The target is biofilm stress and motility protein A.

Target sequence: MCRLLTLLFILLTAGCSQLETRPEPPPPPTSRAQEVTRAQSQSLSQSRLGTVSVSEHGSPDDAERAIAAKANAAGAAYYYIQLVSETVMPGLWYSSAILYGPLTTASPQQ

Starting minibinder sequence: GPYSEYFESVDDFVDAILEVILESVKIIKEMVAKGEDKELIKAKIRANIKTLEETLKLLENDPDADPDPIKSVKLMIPDHKIFLAQQ

The two are predicted to dock like this:
């Protein structure tokens, strides 16, 4: 009982700085999709378009390049890569990203 | 729309499943590196394969499914089966 409460308190006080991270503005738009940080993606939540994913042989950079290519093909303004991970056998990399349109202040809508 | 905050498509749902699978892969690799019980390792690999095969059924039955998540699942299934056979 006390050990569980102590562990829970430690987890809460170990405090993910991510839980206290404030959204940041994304970079100015360009003609190409731009990778953003997690803090920047938080400012874009009202502009979310969906997700894309890839599986690529090679390196994690190969998977990230394929994500960028999909983001550009979709016409996204920004993308946040939420995962880059190797599967059980070496040399196959999975990545997924959230795509965003331009920054908006509008309320959530279709 | 208001439902976009949950899953905008089958592809968003599948991406969530694949994140869980890849976390399990990380755990499996750690168990192998530590020399954990092989039957436990095999059970986790088999659980991943089952989840991937069920996910593939959902994707193949959904006319809106993006072919890229299908490709990822189709690559991961034999990847896991090869690894299982090596354990």
């Amino acid at each position: 009982m006390c050990r569980l409460l102590t562990l829970l308190f430690i987890l809460l006080t170990a405090g993910c700085s991510q839980l206290e991270t404030r959204p940041e503005p994304p970079p100015p738009p360009t003609s190409r999709a731009q990778e953003v940080t997690r803090a920047q993606s938080q400012s874009l939540s009202q502009s979310r378009l969906g997700t894309v994913s890839v599986s690529e042989h090679g390196s994690p950079d190969d998977a990230e390049r394929a994500i960028a290519a999909k983001a550009n093909a979709a016409g996204a303004a920004y993308y946040y890569i939420q995962l880059v991970s190797e599967t059980v056998m070496p040399g196959l990399w999975y990545s997924s990203a959230i795509l965003y349109g331009p920054l908006t202040t509008a309320s959530p809508q279709q | 729309g208001p439902y976009s905050e949950y899953f905008e498509s089958v592809d968003d749902f599948v991406d969530a499943i694949l994140e869980v699978i890849l976390e399990s892969v990380k755990i499996i690799k750690e168990m192998v590196a530590k020399g954990e019980d092989k039957e436990l390792i095999k059970a986790k690999i088999r659980a991943n394969i089952k989840t991937l095969e069920e996910t593939l059924k959902l994707l193949e039955n959904d006319p809106d499914a993006d072919p890229d998540p299908i490709k990822s699942v189709k690559l991961m299934i034999p990847d896991h089966k090869i690894f299982l056979a090596q354990q």

All structures and outcomes below are computed predictions, and none has been measured in an experiment.

What does p.Glu19Gln/p.Lys50Glu, in binder helices 1 and 2, do to the starting design?

Result: Predicted binding is stronger, and this variant becomes the parent sequence. Binder Glu19 only grazes target Gln82 and Ser96, whereas Gln19 rests against target Leu83. Binder Lys50 has no steady partner, but reversing its charge gives a salt bridge to target Arg3. Either substitution could account for the gain.

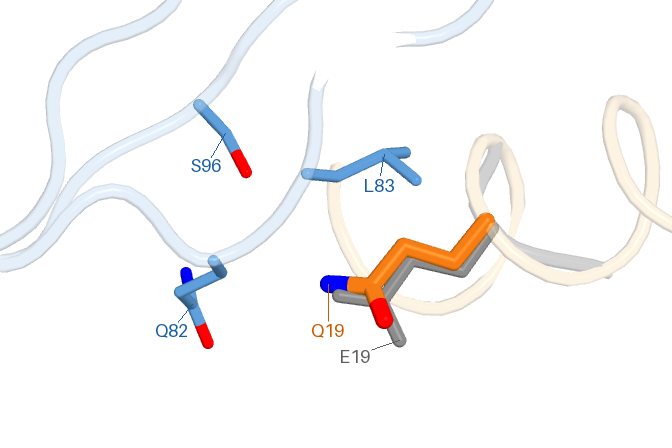
p.Glu19Gln near target Gln82, Leu83 and Ser96, with the old binder laid onto the new pose, the old side chain gray, the new one orange and target residues blue. In every panel, a dashed line is a polar contact in that particular model; a bond that most other predictions lack is treated as absent in the text.

How does p.Tyr6His/p.Glu50Trp/p.Asp79Pro fare?

Result: Predicted affinity falls sharply, so the parent sequence stays. Binder His6, in a loop, makes no lasting contact, and Trp50 trades the salt bridge for packing against target Thr6 and Ile10. In helix 3, Pro79 loses the aspartate's hydrogen bonds to target Thr87 and the backbone of Val88 and Met89. Proline may also distort the helix, though its effect is not isolated.

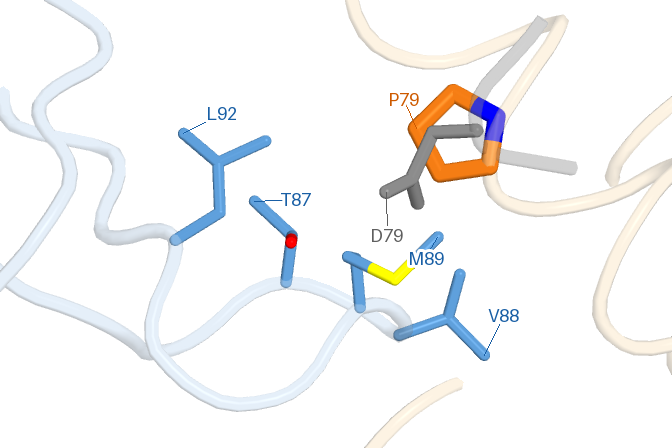
p.Asp79Pro beside target Thr87, Val88, Met89 and Leu92.

What happens with p.Pro69Lys alone, in helix 3?

Result: The substitution is predicted to be beneficial and joins the parent sequence. Binder Pro69 has no stable contact, while Lys69 hydrogen-bonds to target Thr51. A long polar side chain plausibly suits this hydroxyl-rich strand, and removing proline may also help the helix.

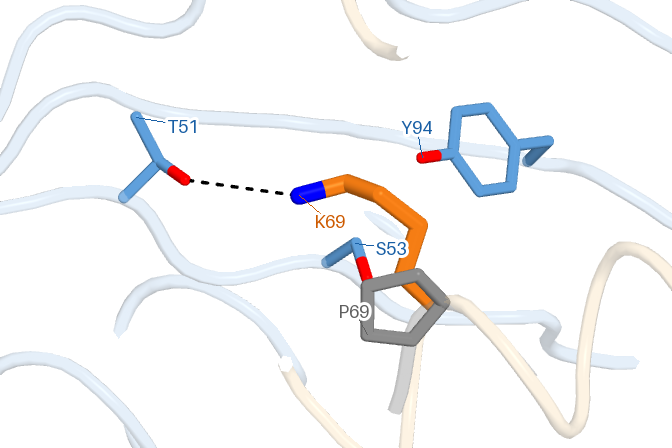
p.Pro69Lys with target Thr51, Ser53 and Tyr94.

What follows from p.Asp15Pro/p.Val25Lys, both in helix 1?

Result: Predicted binding is much weaker, and the variant is dropped. In the parent sequence, Asp15 hydrogen-bonds to target Gln82 and Val25 lies against target Val88. The variant cannot be placed reliably on the target, so its contacts are unknown. A proline within the helix and a charge beside a nonpolar residue are both possible causes.

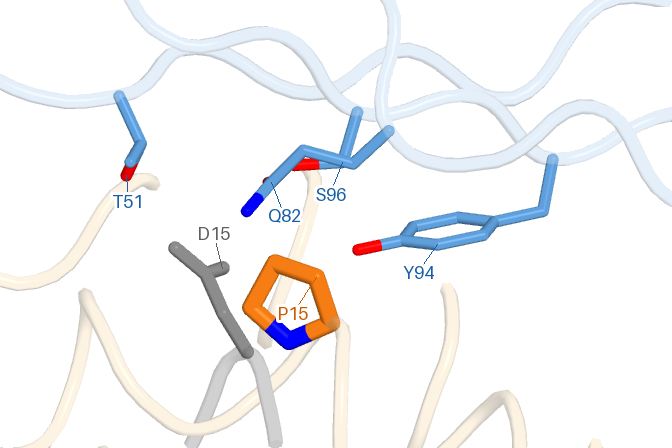
p.Asp15Pro with target Thr51, Gln82, Tyr94 and Ser96.

How does p.Phe13Gln/p.Leu18Phe/p.Glu50Asp compare?

Result: It is expected to reduce affinity and is not kept. In helix 1, Gln13 gives up the phenylalanine's packing against target Leu4 and Leu8, while Phe18 meets target Tyr94 as leucine does. The shorter Asp50 loses the salt bridge to target Arg3. The binder also shifts, which makes the cause hard to assign.

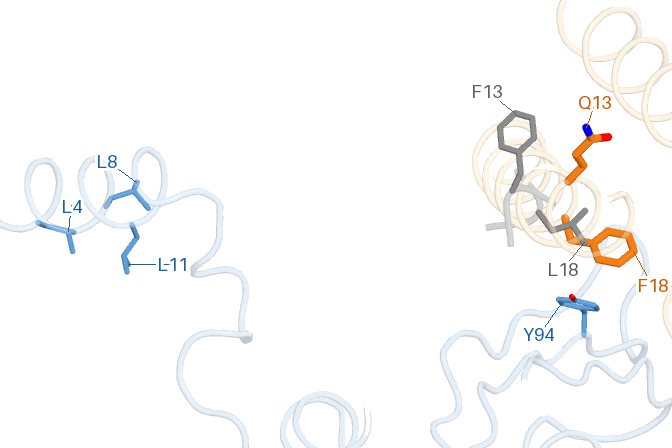
p.Phe13Gln/p.Leu18Phe with target Leu4, Leu8, Leu11 and Tyr94.

What is the effect of p.Phe7Trp, in the loop before helix 1?

Result: It is predicted to be neutral, and the parent sequence stands. Binder Phe7 touches target Leu8, but Trp7 finds no regular partner. Other contacts with target Leu4, Leu8 and Leu12 also disappear, suggesting that this N-terminal stretch contributes little.

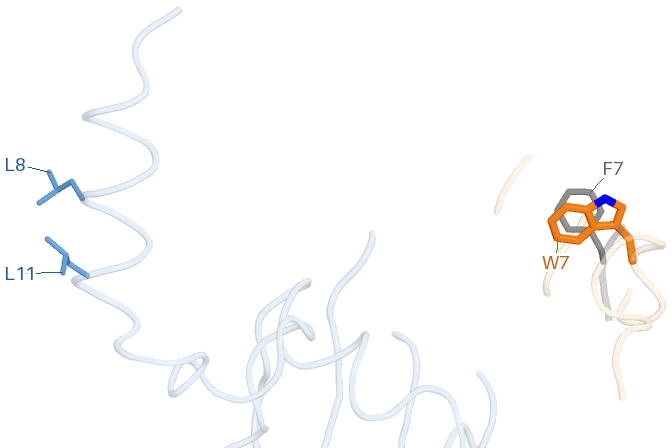
p.Phe7Trp near target Leu8 and Leu11.

What does p.Phe13Val/p.Val25Tyr do in helix 1?

Result: Predicted affinity falls steeply, and neither substitution is retained. Binder residue 13 moves from target Leu4 and Leu8 to Leu11. Tyr25 still meets target Val88, but the binder sits differently. The bulky ring may fit poorly where valine fits, although the pair does not separate the two effects.

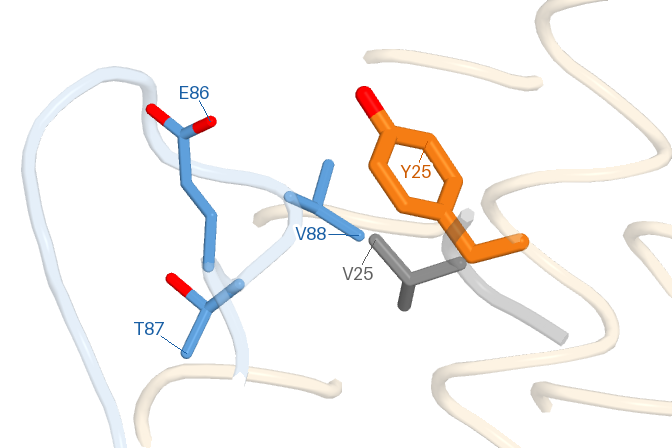
p.Val25Tyr beside target Glu86, Thr87 and Val88.

What comes of p.Phe7Trp/p.Ala16Met?

Result: Predicted binding is essentially unchanged, so the parent sequence remains. Binder Trp7 again loses target Leu8. In helix 1, Met16 reaches target Ala14 where alanine touches Leu11, exchanging one nonpolar contact for another with no evident benefit.

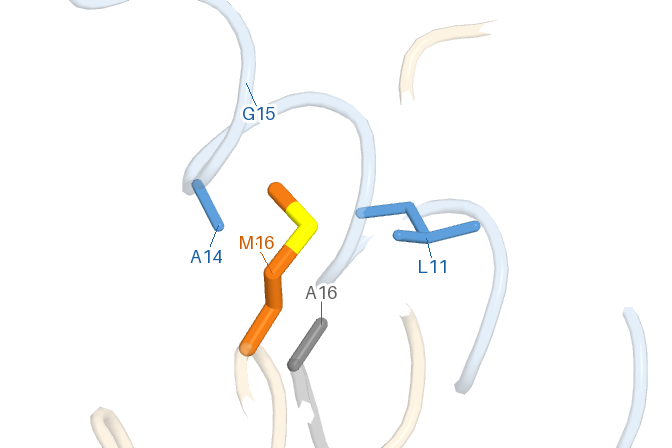
p.Ala16Met with target Leu11, Ala14 and Gly15.

How does the binder respond to p.Asp15Leu/p.Lys69Gln?

Result: Predicted affinity holds level, and the variant is not adopted. Binder Leu15 replaces a hydrogen bond to target Gln82 with packing against Gln82 and Ser96. Gln69 hydrogen-bonds to target Tyr94 instead of Thr51. Both positions stay engaged, which may explain the tolerance.

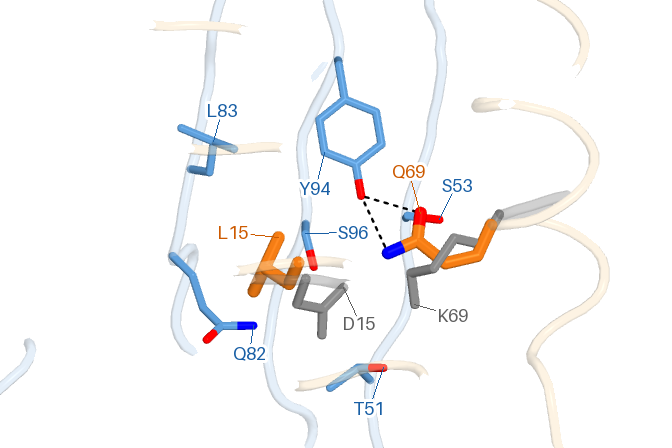
p.Asp15Leu/p.Lys69Gln with target Thr51, Gln82, Tyr94 and Ser96.

What about p.Ala47Ile/p.Lys69Ala/p.Asp79Leu, across helices 2 and 3?

Result: The combination is predicted to be strongly deleterious and is discarded. Binder Ala69 cannot make the lysine's hydrogen bond to target Thr51 and only brushes Ser53. Ile47 loses a marginal contact with target Arg3, and Leu79 keeps the packing against target Met89. The missing polar group at 69 is a plausible contributor.

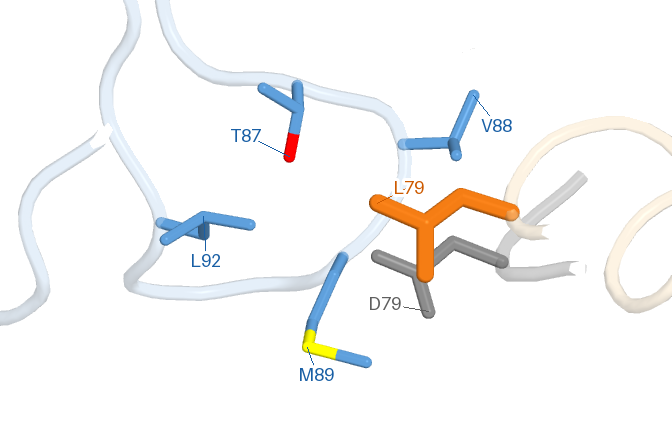
p.Asp79Leu beside target Thr87, Val88, Met89 and Leu92.

What changes with p.Ala16Ile/p.Val20Trp/p.Phe83Leu?

Result: Affinity is expected to stay about the same, and the parent sequence is retained. In helix 1, Ile16 and Trp20 have no steady partners, whereas the smaller originals lie by target Leu11. In helix 3, Leu83 preserves the phenylalanine's contact with target Val88, so a ring may be unnecessary there.

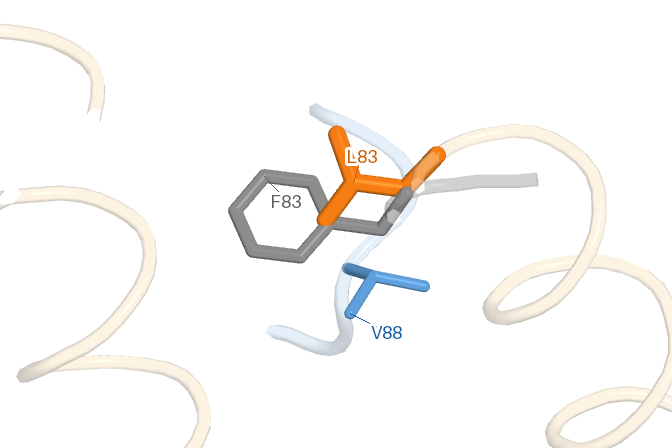
p.Phe83Leu next to target Val88.

How does p.Lys29Phe/p.Lys69Ser, in helices 1 and 3, turn out?

Result: Predicted binding is weaker, so both lysines stay. Binder Lys29 forms a salt bridge with target Glu86, hydrogen-bonds to the backbone of Thr87 and leans on Val88. Phenylalanine can supply only the packing. Ser69 loses the bond to target Thr51, perhaps for lack of reach, so polar contacts disappear at both sites.

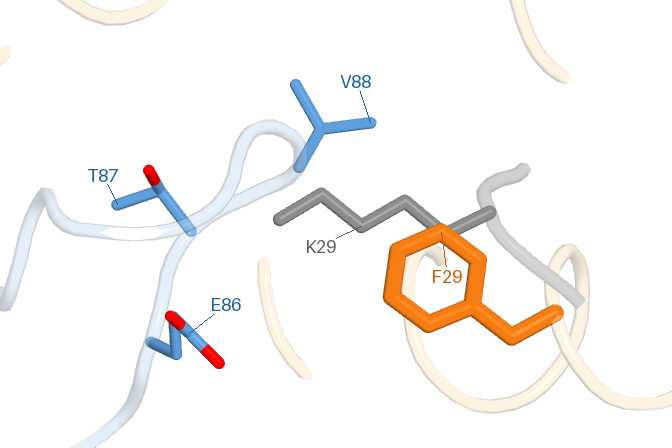
p.Lys29Phe with target Glu86, Thr87 and Val88.

What does p.Asp12Trp/p.Lys29Val/p.Lys69Met bring?

Result: It is expected to reduce affinity greatly and is set aside. In helix 1, Trp12 loses the aspartate's salt bridge to target Arg48, and Val29 lets go of target Glu86, Thr87 and Val88. Met69 lacks the bond to target Thr51, and the binder changes position. Removing these charged anchors together probably explains the decline.

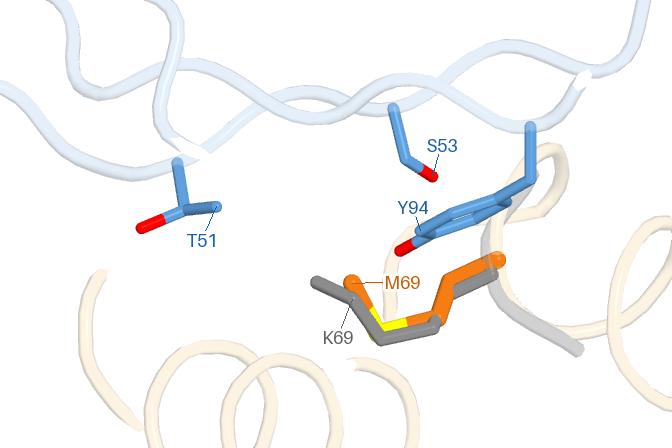
p.Lys69Met near target Thr51, Ser53 and Tyr94.

Where does p.Tyr6Glu/p.Leu22Ile/p.Val25Met lead?

Result: Predicted affinity falls, leaving the parent sequence in place. Binder Glu6 loses the tyrosine's contact with target Leu12. In helix 1, Ile22 retains target Leu83, Ser85 and Tyr94, and Met25 touches target Thr87 as well as Val88. These contacts do not clearly explain the loss.

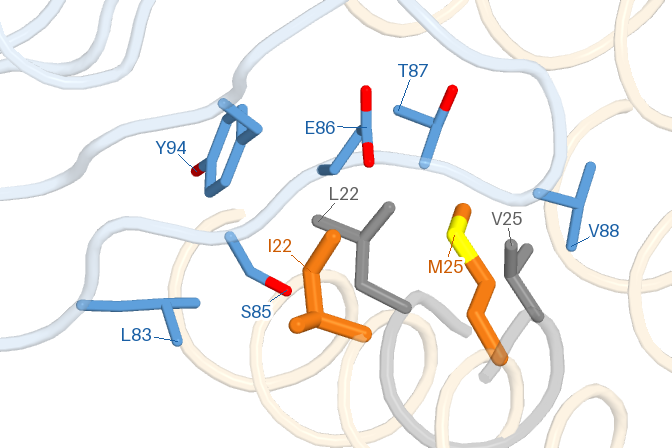
p.Leu22Ile/p.Val25Met with target Leu83, Ser85, Thr87, Val88 and Tyr94.

What is the outcome of p.Glu54Pro/p.Asp79Arg, in helices 2 and 3?

Result: The pair is predicted to be neutral and is not carried forward. Binder Glu54 hydrogen-bonds to the backbone of target Met1, Arg3 and Leu4, while Pro54 merely rests against Leu4. This again suggests that the target's N-terminus matters little. Arg79 keeps the contact with target Met89 despite the reversed charge.

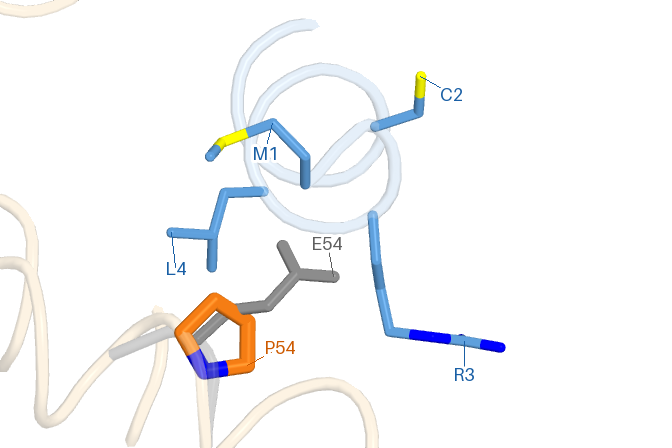
p.Glu54Pro with target Met1, Cys2, Arg3 and Leu4.

How does p.Phe13Leu/p.Val25Thr/p.His80Asn, in helices 1 and 3, perform?

Result: Predicted affinity rises, and this variant becomes the parent sequence. Binder Leu13 loses target Leu4 and Leu8, while Thr25 and Asn80 both stay against target Val88. Elsewhere, binder Glu8 gains a salt bridge to target Arg48, and binder Asp15 gains hydrogen bonds to target Tyr94 and Ser96. Better seating on the strands is possible, but similar contacts appear in variants that do not improve, and no single substitution can be credited.

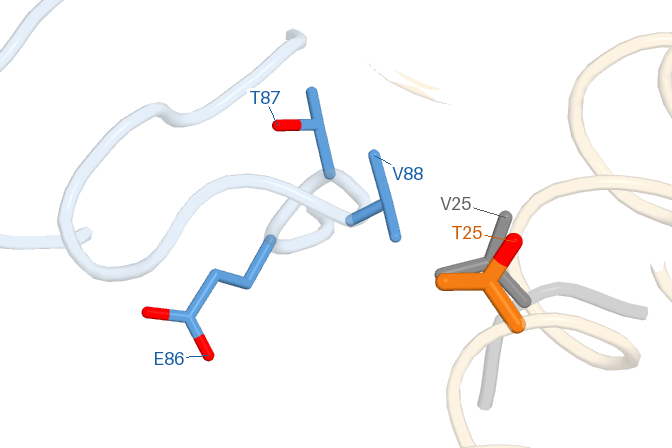
p.Val25Thr beside target Glu86, Thr87 and Val88.

What happens with p.Asp15Leu/p.Lys69Met/p.Asn80His?

Result: The variant is predicted to be deleterious and is rejected. Binder Leu15 exchanges hydrogen bonds to target Gln82, Tyr94 and Ser96 for packing on Gln82 and Ser96. Met69 keeps its backbone bond to target Ser53 but loses the bond to Tyr94, and His80 still meets target Val88. Leu15 is tolerated earlier alongside Gln69, so losing polar groups at both positions may matter, as may reverting residue 80.

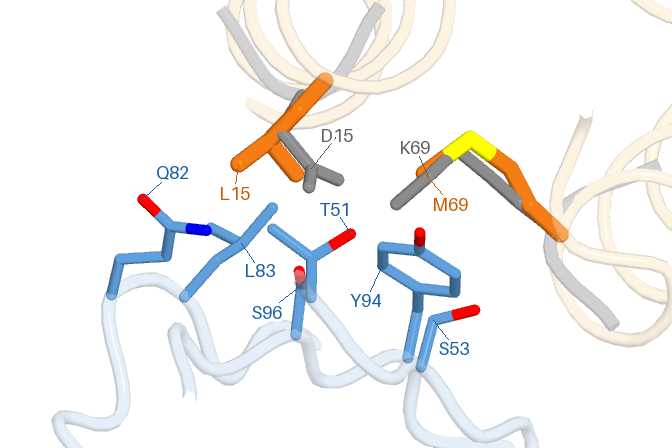
p.Asp15Leu/p.Lys69Met with target Ser53, Gln82, Tyr94 and Ser96.

What does p.Asp11Tyr, in helix 1, do by itself?

Result: Predicted binding is weaker, and Asp11 stays. Either side chain only skims target Thr51, so the local contacts explain little. The salt bridge between binder Glu8 and target Arg48 disappears, which hints at an indirect cost from added bulk or lost negative charge.

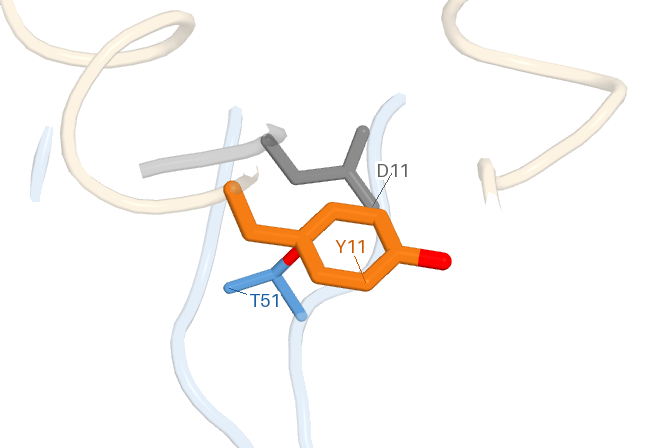
p.Asp11Tyr near target Thr51.

How does p.Leu13Phe/p.Glu50Lys/p.Lys69Pro compare with the parent sequence?

Result: Predicted affinity falls a long way, and these reversions are not kept. Binder residues 13 and 50 have no steady contact before or after. Pro69, lacking both a backbone NH and a polar side chain, loses the hydrogen bonds to target Ser53 and Tyr94, and binder Asp66 also releases target Ser53. Proline is the likeliest cause, in keeping with the earlier gain from p.Pro69Lys alone.

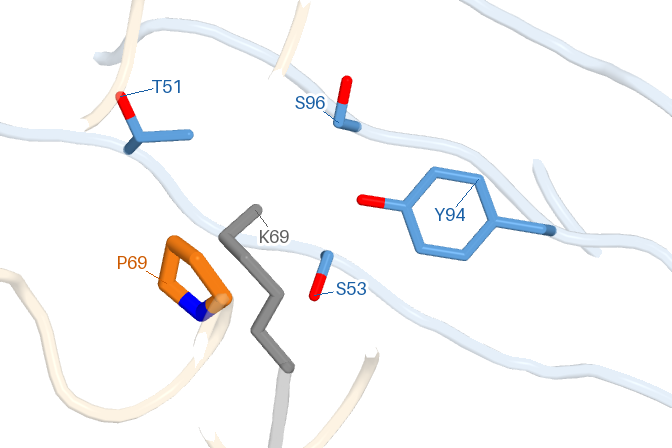
p.Lys69Pro with target Thr51, Ser53, Tyr94 and Ser96.

The best design overall carries p.Phe13Leu/p.Glu19Gln/p.Val25Thr/p.Lys50Glu/p.Pro69Lys/p.His80Asn. Its predicted binding is much stronger than that of the starting design, and its interface is modelled with confidence.

Final sequence: GPYSEYFESVDDLVDAILQVILESTKIIKEMVAKGEDKELIKAKIRANIETLEETLKLLENDPDADPDKIKSVKLMIPDNKIFLAQQ

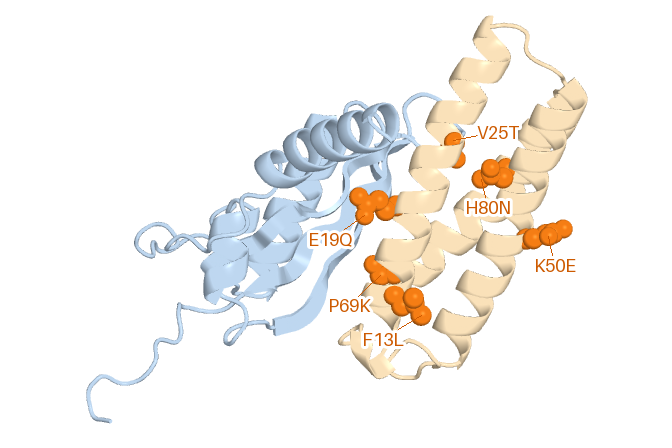
The whole final complex, with the target pale blue, the binder pale orange and side chains that differ from the start as orange spheres.

For this target, the predictions favor a binder that lays helices 1 and 3 across the strands and the loop from Thr87 to Met89. The clearest preference is at binder position 69, for a long side chain that can hydrogen-bond: lysine is favored, and glutamine appears tolerated. Other polar anchors are binder Glu8 and Asp12 against target Arg48, binder Lys29 against target Glu86, and binder Asp15 against target Gln82, Tyr94 and Ser96. Binder Asp68 and Ser72 pair with target Lys70 and Ser55, respectively, though neither is varied.

Nonpolar binder residues Leu18, Leu22 and Met76 cover target Tyr94, while binder Thr25, Asn80 and Phe83 gather around target Val88. Position 25 seems to prefer a small branched side chain, since every variant with a larger one fares worse, albeit alongside other substitutions.

The predictions argue against tyrosine at binder position 11 and proline at 69. With less certainty, because the substitutions come in groups, they also disfavor proline at 15 or 79 and nonpolar replacements at 12, 29 and 69. Contacts with the target's N-terminal stretch appear dispensable, and the best design does without them.